# Shaping a minibinder for a Labrys DUF4279 protein

A phenylalanine near the target's C-terminus offers an aromatic ring to pack against, in a site otherwise rich in arginines. The target is a DUF4279 domain-containing protein from Labrys, possibly just one domain of it, and the binder is an 85-residue minibinder.

Target: MSNVVPFGRKKQDDENSQQDMQRFDVQLFIVHPSIEPDEITAAIGLEPTRQHPAGKPRVTPKGTSLPGVYPDTRWRYSERHHVEEQWFASSVEELVDRLLPHKSFLLGLRESGGETCVIVQFLGDGYFGDEVPLRTLAKLVELGLDFGIEVFDVPQN

Starting binder: MIREFVFVNYDFMIIIRVDTDTGEKDVEVIPSRTADDSQLDELDALAEHLKNNNVIDYSKDELKAVVKEFFPDFDEDDDVYEYEI

The predicted pose of the binder on its target:
Amino acid sequence: MSNVVPFGRKKQDDENSQQDMQRFDVQLFIVHPSIEPDEITAAIGLEPTRQHPAGKPRVTPKGTSLPGVYPDTRWRYSERHHVEEQWFASSVEELVDRLLPHKSFLLGLRESGGETCVIVQFLGDGYFGDEVPLRTLAKLVELGLDFGIEVFDVPQN
Amino acid sequence: MIREFVFVNYDFMIIIRVDTDTGEKDVEVIPSRTADDSQLDELDALAEHLKNNNVIDYSKDELKAVVKEFFPDFDEDDDVYEYEI
Repeated sequence: MSNVVPFGRKKQDDENSQQDMQRFDVQLFIVHPSIEPDEITAAIGLEPTRQHPAGKPRVTPKGTSLPGVYPDTRWRYSERHHVEEQWFASSVEELVDRLLPHKSFLLGLRESGGETCVIVQFLGDGYFGDEVPLRTLAKLVELGLDFGIEVFDVPQN
Repeated sequence: MIREFVFVNYDFMIIIRVDTDTGEKDVEVIPSRTADDSQLDELDALAEHLKNNNVIDYSKDELKAVVKEFFPDFDEDDDVYEYEI
């Protein structure tokens, strides 16, 4: 019984390789009590995949009004990666490297009450092992970014 | 027989299970940490809608259309799976 699989090996051994169902998304997620989402986009140059401003009336995704207002600003950038193309730690470092020039802005968000994190979201039923090297962890700490992991474990019959 | 449909994007995973022998339905909603309150509210509404309506004979495409009624941005970059048990 194989008890340890090198990063990416299970992916390469998949007998159903025509349509690989494994992927991961690397995300920057920001929650802030008051910043306008467009200010985040302007400062870091990443186009968000979803956002809403604090204090604006709540609406459903289809535009139906809901009671109340959003209590905070939320801003999320996501990029999708396929496991056969690269390992998730490389994708995390690539994103973090793009954020390094914006260190003062990102730290300022936390100093003014914001939450900032990089999230890796996995989708699939296979092996997602990788190593986040010390250099990448150091950059996350330098930028004040939490690191999160989510797994959408797609059921297999 | 149980038919299982999975609809997943950046924001959530929805699992719809239909037992074609008994007519029972189960809707499991797994929101992302990044989902906001309005998305969570709409996920609850979608789950309630699916439980309260006769979707037992819906195809994958018909179920996707229902999901898109609540989440218009659920589209081709998102994964949809179908299984039988």

Every structure here, and every gain, loss or tie, is a computational estimate rather than a measurement. Each mutant carries substitutions in the binder and is compared with the parent, the best design so far.

## Mutant 1

Imagine a binder that differs from the starting design only by V8L+F12H+S38K+F70D. How would its affinity compare?

Prediction: Lower affinity. In the first helix, S38 hydrogen-bonds to target Y70 and the backbone of V59. Lysine loses these bonds and puts positive charge near target R58, a plausible cost. L8 adds packing on target R23, D70 pairs with target K62, and H12 remains peripheral.

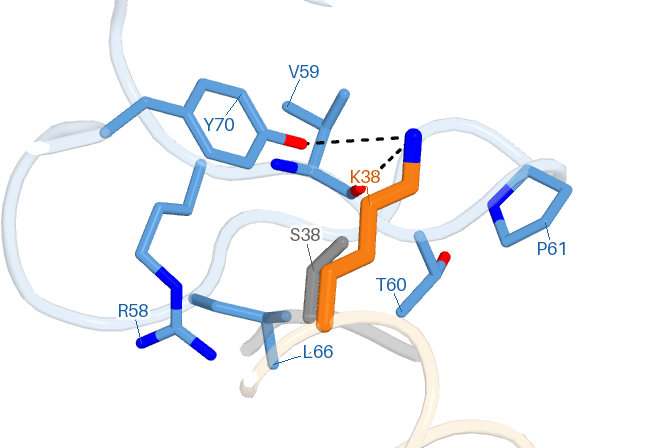
S38K near target R58, V59 and Y70, with the old side chain gray, the new one orange and target residues blue. In every panel, a dashed line is a polar contact in that particular model; some don't hold up in repeat predictions, and the text doesn't count them.

## Mutant 2

Is V8L+Q39V better, worse or equivalent?

Prediction: Equivalent, so the parent stays. In the first strand, L8 covers target L123 and F152 as valine did. In the first helix, V39 rests against target R50 as glutamine did, suggesting that the amide is dispensable.

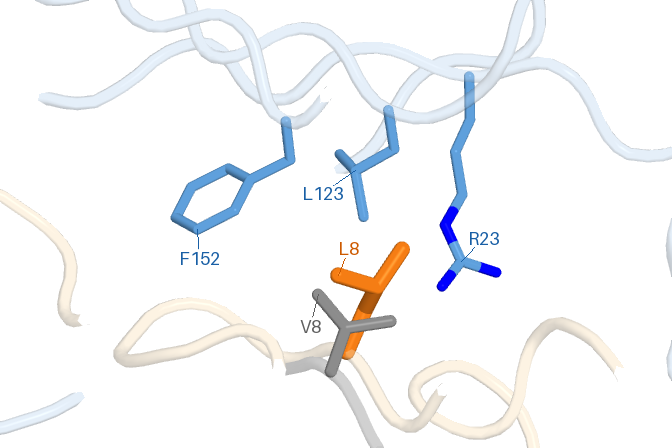
V8L beside target R23, L123 and F152.

## Mutant 3

What happens to binding with Y10E+I15V+R33F?

Prediction: It improves, and this becomes the parent. Loop residue Y10 lay against target D25, R76, S78 and R80. Glutamate forms a salt bridge with R80, though it sits near the like-charged D25. In another loop, F33 trades arginine's salt bridge with target E115 for packing on I119 and E150. V15 lets go of target P155. Either loop substitution could explain the gain.

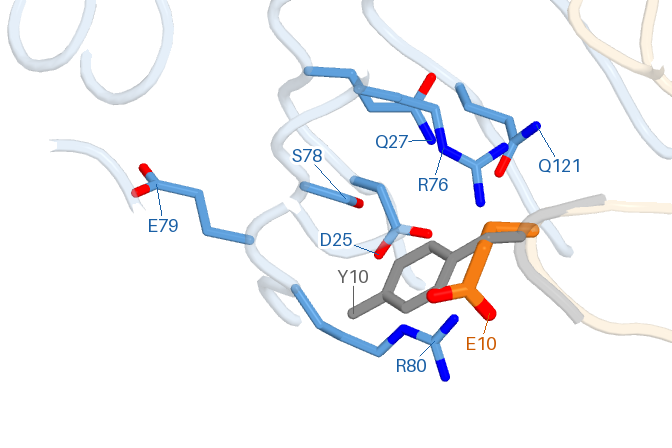
Y10E among target D25, R76, R80 and Q121.

## Mutant 4

Suppose the parent acquires E4Y+V6N+P31R+P72S. How does its affinity compare?

Prediction: Much lower. The first strand's E4 and V6 both packed on target P155. Y4 loses contact, and polar N6 only grazes this nonpolar patch. R31 finds no stable partner, and S72 leaves target K62. The first helix also loses bonds to target R58, V59 and Y70, so the damage appears widespread.

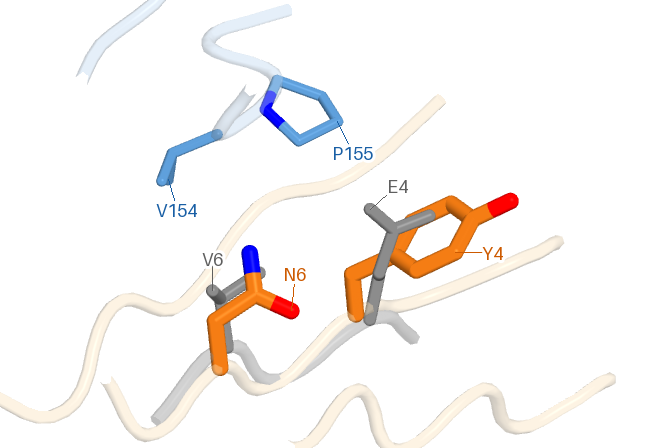
V6N and E4Y near target V154 and P155.

## Mutant 5

Does I30V+F33Y+S38A make a better, worse or equivalent binder?

Prediction: A much worse binder, with no reliable placement on the target. In the parent, I30 touches target F152, F33 lies on I119 and E150, and S38 bonds to V59 and Y70. The substitutions trim a hydrophobic side chain, add one hydroxyl and remove another, but the new contacts are unknown.

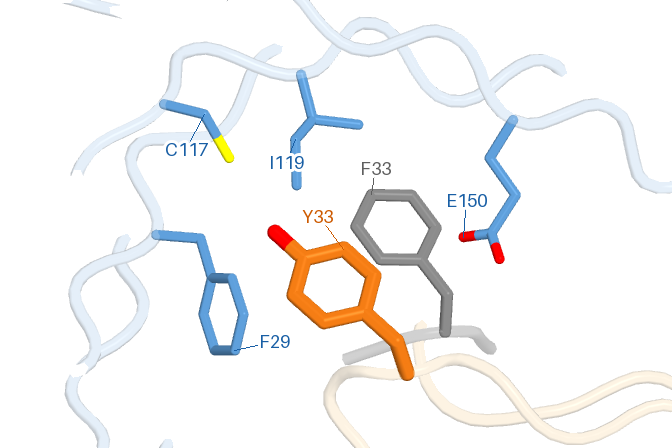
F33Y near target F29, I119 and E150, with the mutant laid onto the parent's pose.

## Mutant 6

What does V6N+S32L+Y83L do to binding?

Prediction: It gets much weaker, and the model finds no convincing arrangement. Leucine cannot supply the side-chain hydrogen bonds that S32 makes to target E150 and Y83 makes to the backbone of P155. V6N again makes a nonpolar contact residue polar. Any of these might contribute.

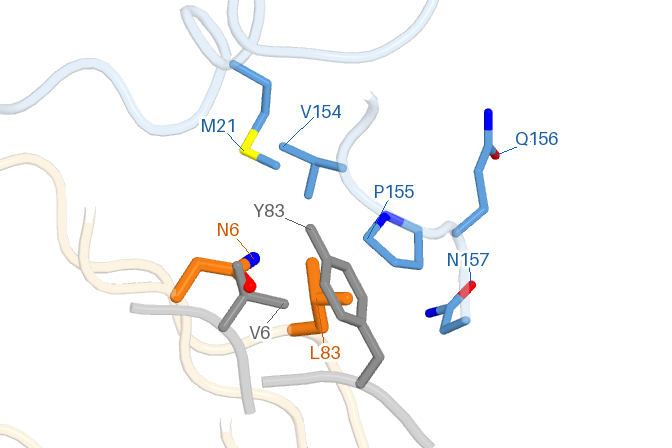
Y83L and V6N near target V154, P155 and Q156.

## Mutant 7

Picture the parent with F12L+E42P. Where would its affinity stand?

Prediction: Lower. In the first helix, E42 packs along target T60, P61 and K62. Proline loses those contacts and may distort the helix. L12 gives up phenylalanine's marginal contact with target F152.

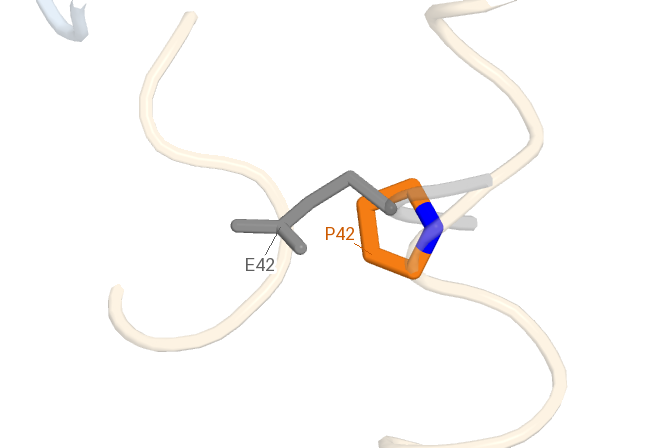
E42P, with the parent laid onto the new pose and no target residue close enough to draw.

## Mutant 8

How does M13L+I30M+E42H rate: better, worse or equivalent?

Prediction: Worse. In the second strand, M13 spans target F152, D153 and V154, whereas leucine reaches only F152. M30 keeps isoleucine's contact with that ring. H42 loses the target's T60–K62 loop as proline did, suggesting that glutamate's charge or reach matters beyond helix shape.

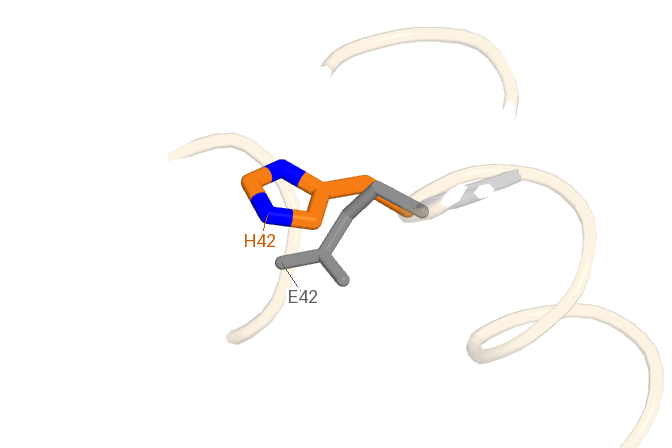
E42H, with the parent laid onto the new pose and no target residue near enough to show.

## Mutant 9

What happens to binding if we choose D37E+D41T?

Prediction: It is roughly unchanged, and the parent stays. In the first helix, T41 keeps aspartate's packing on target L66 but loses its salt bridge with R58. E37, like D37, only brushes R58. The bridge seems expendable, although new contacts elsewhere may compensate.

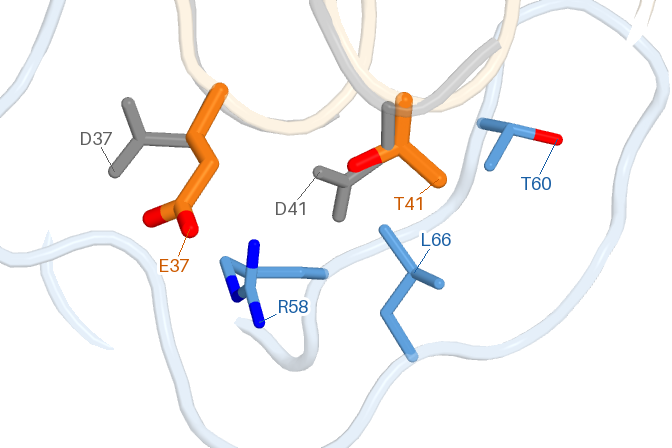
D41T and D37E near target R58, T60 and L66.

## Mutant 10

Imagine changing the parent only by S38A+I85F. How would affinity compare?

Prediction: Higher, making this the new parent. A38 gives up serine's hydrogen bonds and sits lightly against the target's V59–Y70 loop, so those bonds appear optional. At the binder's C-terminus, F85 reaches target N157, where isoleucine had no lasting contact. Either could be responsible, and S38A alone is unlikely to explain mutant 5.

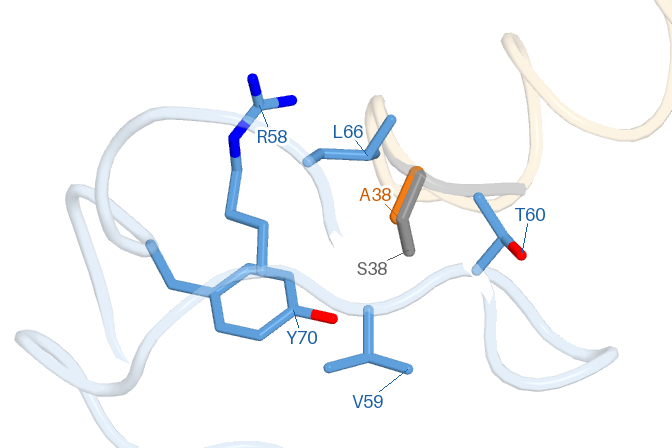
S38A beside target V59, T60, L66 and Y70.

## Mutant 11

Is I30T+D79P an improvement, a setback or a tie?

Prediction: An improvement, and it is carried forward. In the third strand, T30 retains isoleucine's contact with target F152. P79 exchanges a salt bridge with target R23 for nonpolar packing on L123, and may stiffen its loop. New salt bridges, from binder E4 to target R9 and binder D41 to target R58, could also help.

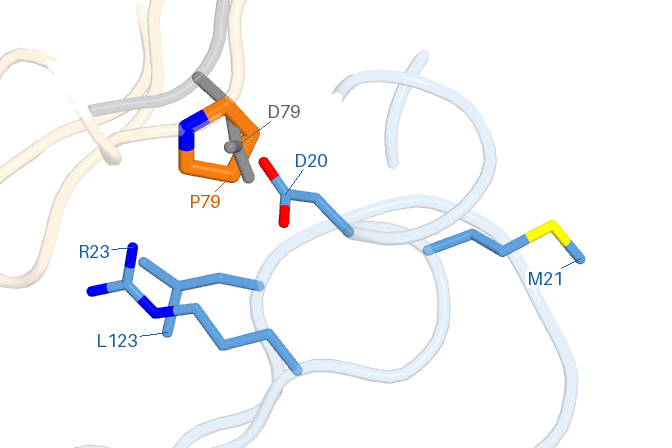
D79P near target R23 and L123.

## Mutant 12

How does binding respond to A38Y+F71Y+Y83A?

Prediction: It weakens sharply. A38 packed on target Y70, while the bulky tyrosine lies on T60 and P61 instead. Y71 loses phenylalanine's contact with target P61. In the last strand, A83 gives up the ring that lay against target R9, K11 and V154. Lost packing at several places probably adds up.

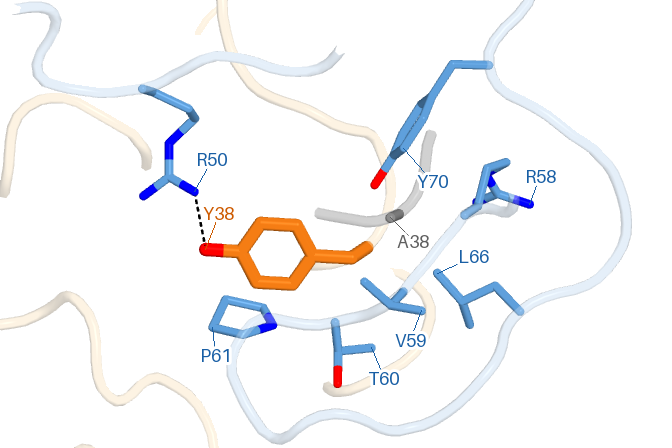
A38Y near target T60, P61 and Y70.

## Mutant 13

Consider a version with S32T+D77E+E82Q. How would its affinity compare?

Prediction: Much lower, despite the conservative chemistry. T32 packs on target E150 and F152 but loses serine's hydrogen bond to E150. Q82 loses glutamate's backbone pairing with target Q12, while E77 preserves a backbone bond to target R23. The lost bonds may matter, but they hardly explain so large a drop.

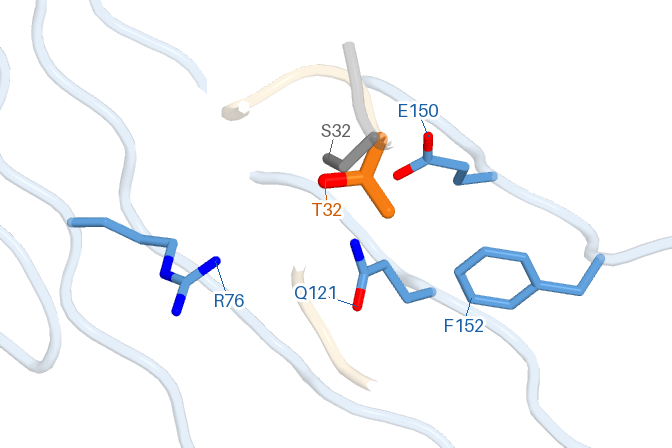
S32T beside target E150 and F152.

## Mutant 14

Would F33R+Y83F be better, worse or equivalent?

Prediction: Worse. R33 still touches target I119 and bonds to E150 through its backbone, but loses the ring's packing on E150. F83 holds target V154 while losing R9 and K11. Both phenylalanine's flat face at 33 and tyrosine's hydroxyl at 83 may be useful.

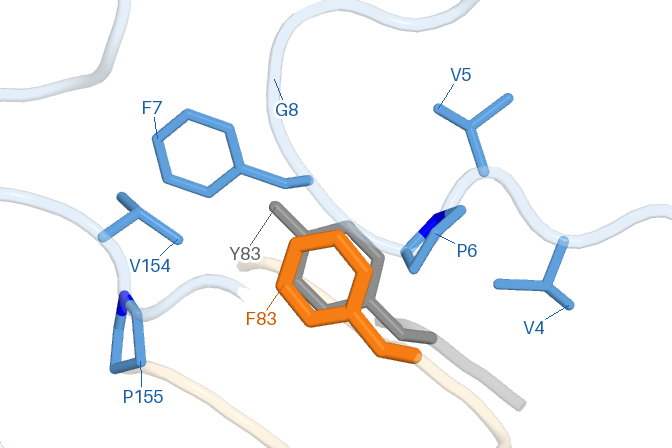
Y83F near target G8, V154 and P155.

## Mutant 15

What happens to binding with F12W+F33Y+F71Y?

Prediction: It gets much weaker. The enlarged rings keep their partners: W12 grazes target F152, Y33 lies on I119 and E150, and Y71 touches P61. Binder D75 and D78 lose salt bridges to target R80 and R23, but the direct contacts leave the drop unexplained. F33Y and F71Y each appeared in an earlier steep decline, always with other substitutions.

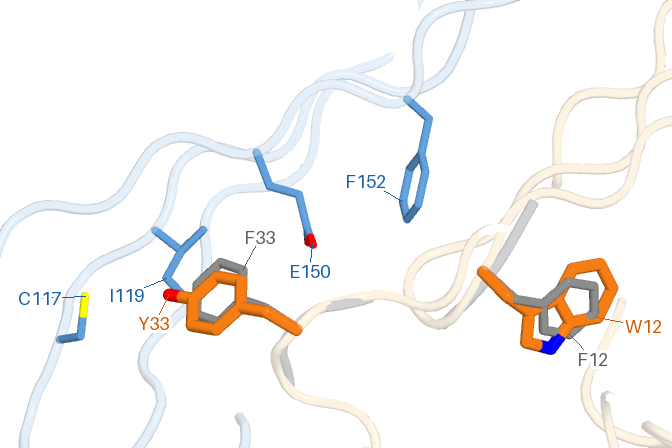
F33Y and F12W near target I119, E150 and F152.

## Mutant 16

Imagine the parent with E4Q+V8L+M13R+Q39V. How would its affinity compare?

Prediction: Higher, and the substitutions are kept. R13 packs on target F152 as methionine did, and adds a salt bridge and a hydrogen bond to D153. Q4 trades a salt bridge with target R9 for a hydrogen bond to the backbone of P155. L8 keeps target L123 but leaves F152, and V39 loosens from target R50 and P61. V8L+Q39V was neutral on an earlier parent, which points tentatively to M13R or E4Q.

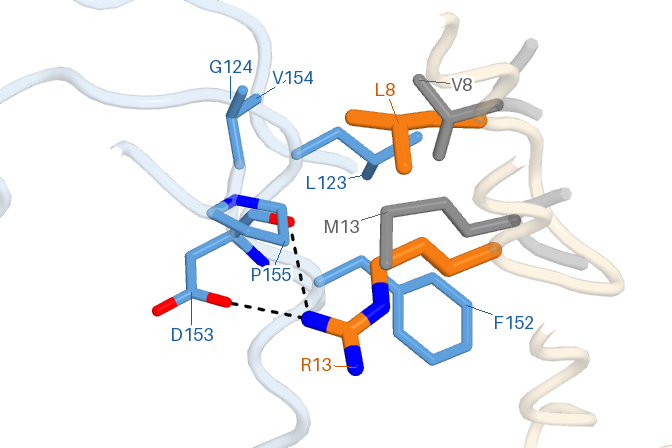
M13R and V8L near target L123, F152 and D153.

## What does this target want from a binder?

Mutant 16 is the best design overall. It combines the substitutions of mutants 3, 10, 11 and 16, has a confidently modelled interface, and is predicted to bind far better than the starting design.

Final binder: MIRQFVFLNEDFRIVIRVDTDTGEKDVEVTPSFTADDAVLDELDALAEHLKNNNVIDYSKDELKAVVKEFFPDFDEDDPVYEYEF

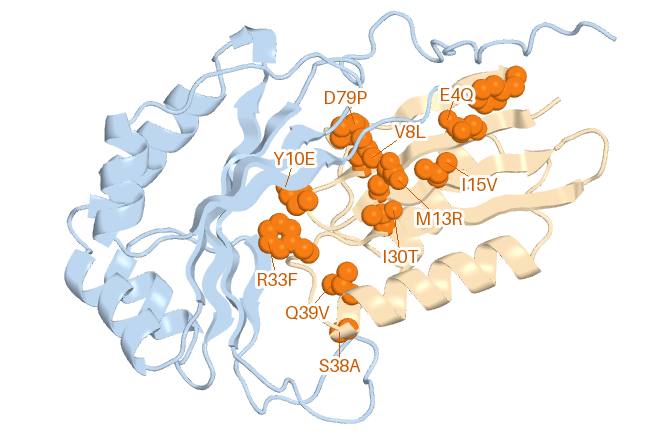
The final complex, with the target pale blue, the binder pale orange and side chains that differ from the start as orange spheres.

The predictions favor acidic side chains facing the target's basic residues. Binder E10 and D78 pair with target R23 and R80, D11 with R50 and R76, and E42 with K62. Opposite target D153, they favor arginine at binder position 13.

Nonpolar contacts complete the fit: binder V6 on target V154, valine or leucine at 8 and proline at 79 on L123, and phenylalanines at 33 and 71 on I119 and P61. Binder position 32 seems to need serine's hydrogen bond to target E150, and position 38 a small side chain beside target Y70. The binder's last strand lies against both ends of the target, using backbone bonds from E82 and E84 and the rings of Y83 and F85.

Because substitutions came in groups, these preferences are inferences. The predictions argue against asparagine at binder position 6, large side chains at 38, tyrosine at 33 or 71, and the tested replacements of F12, S32, E42 and Y83.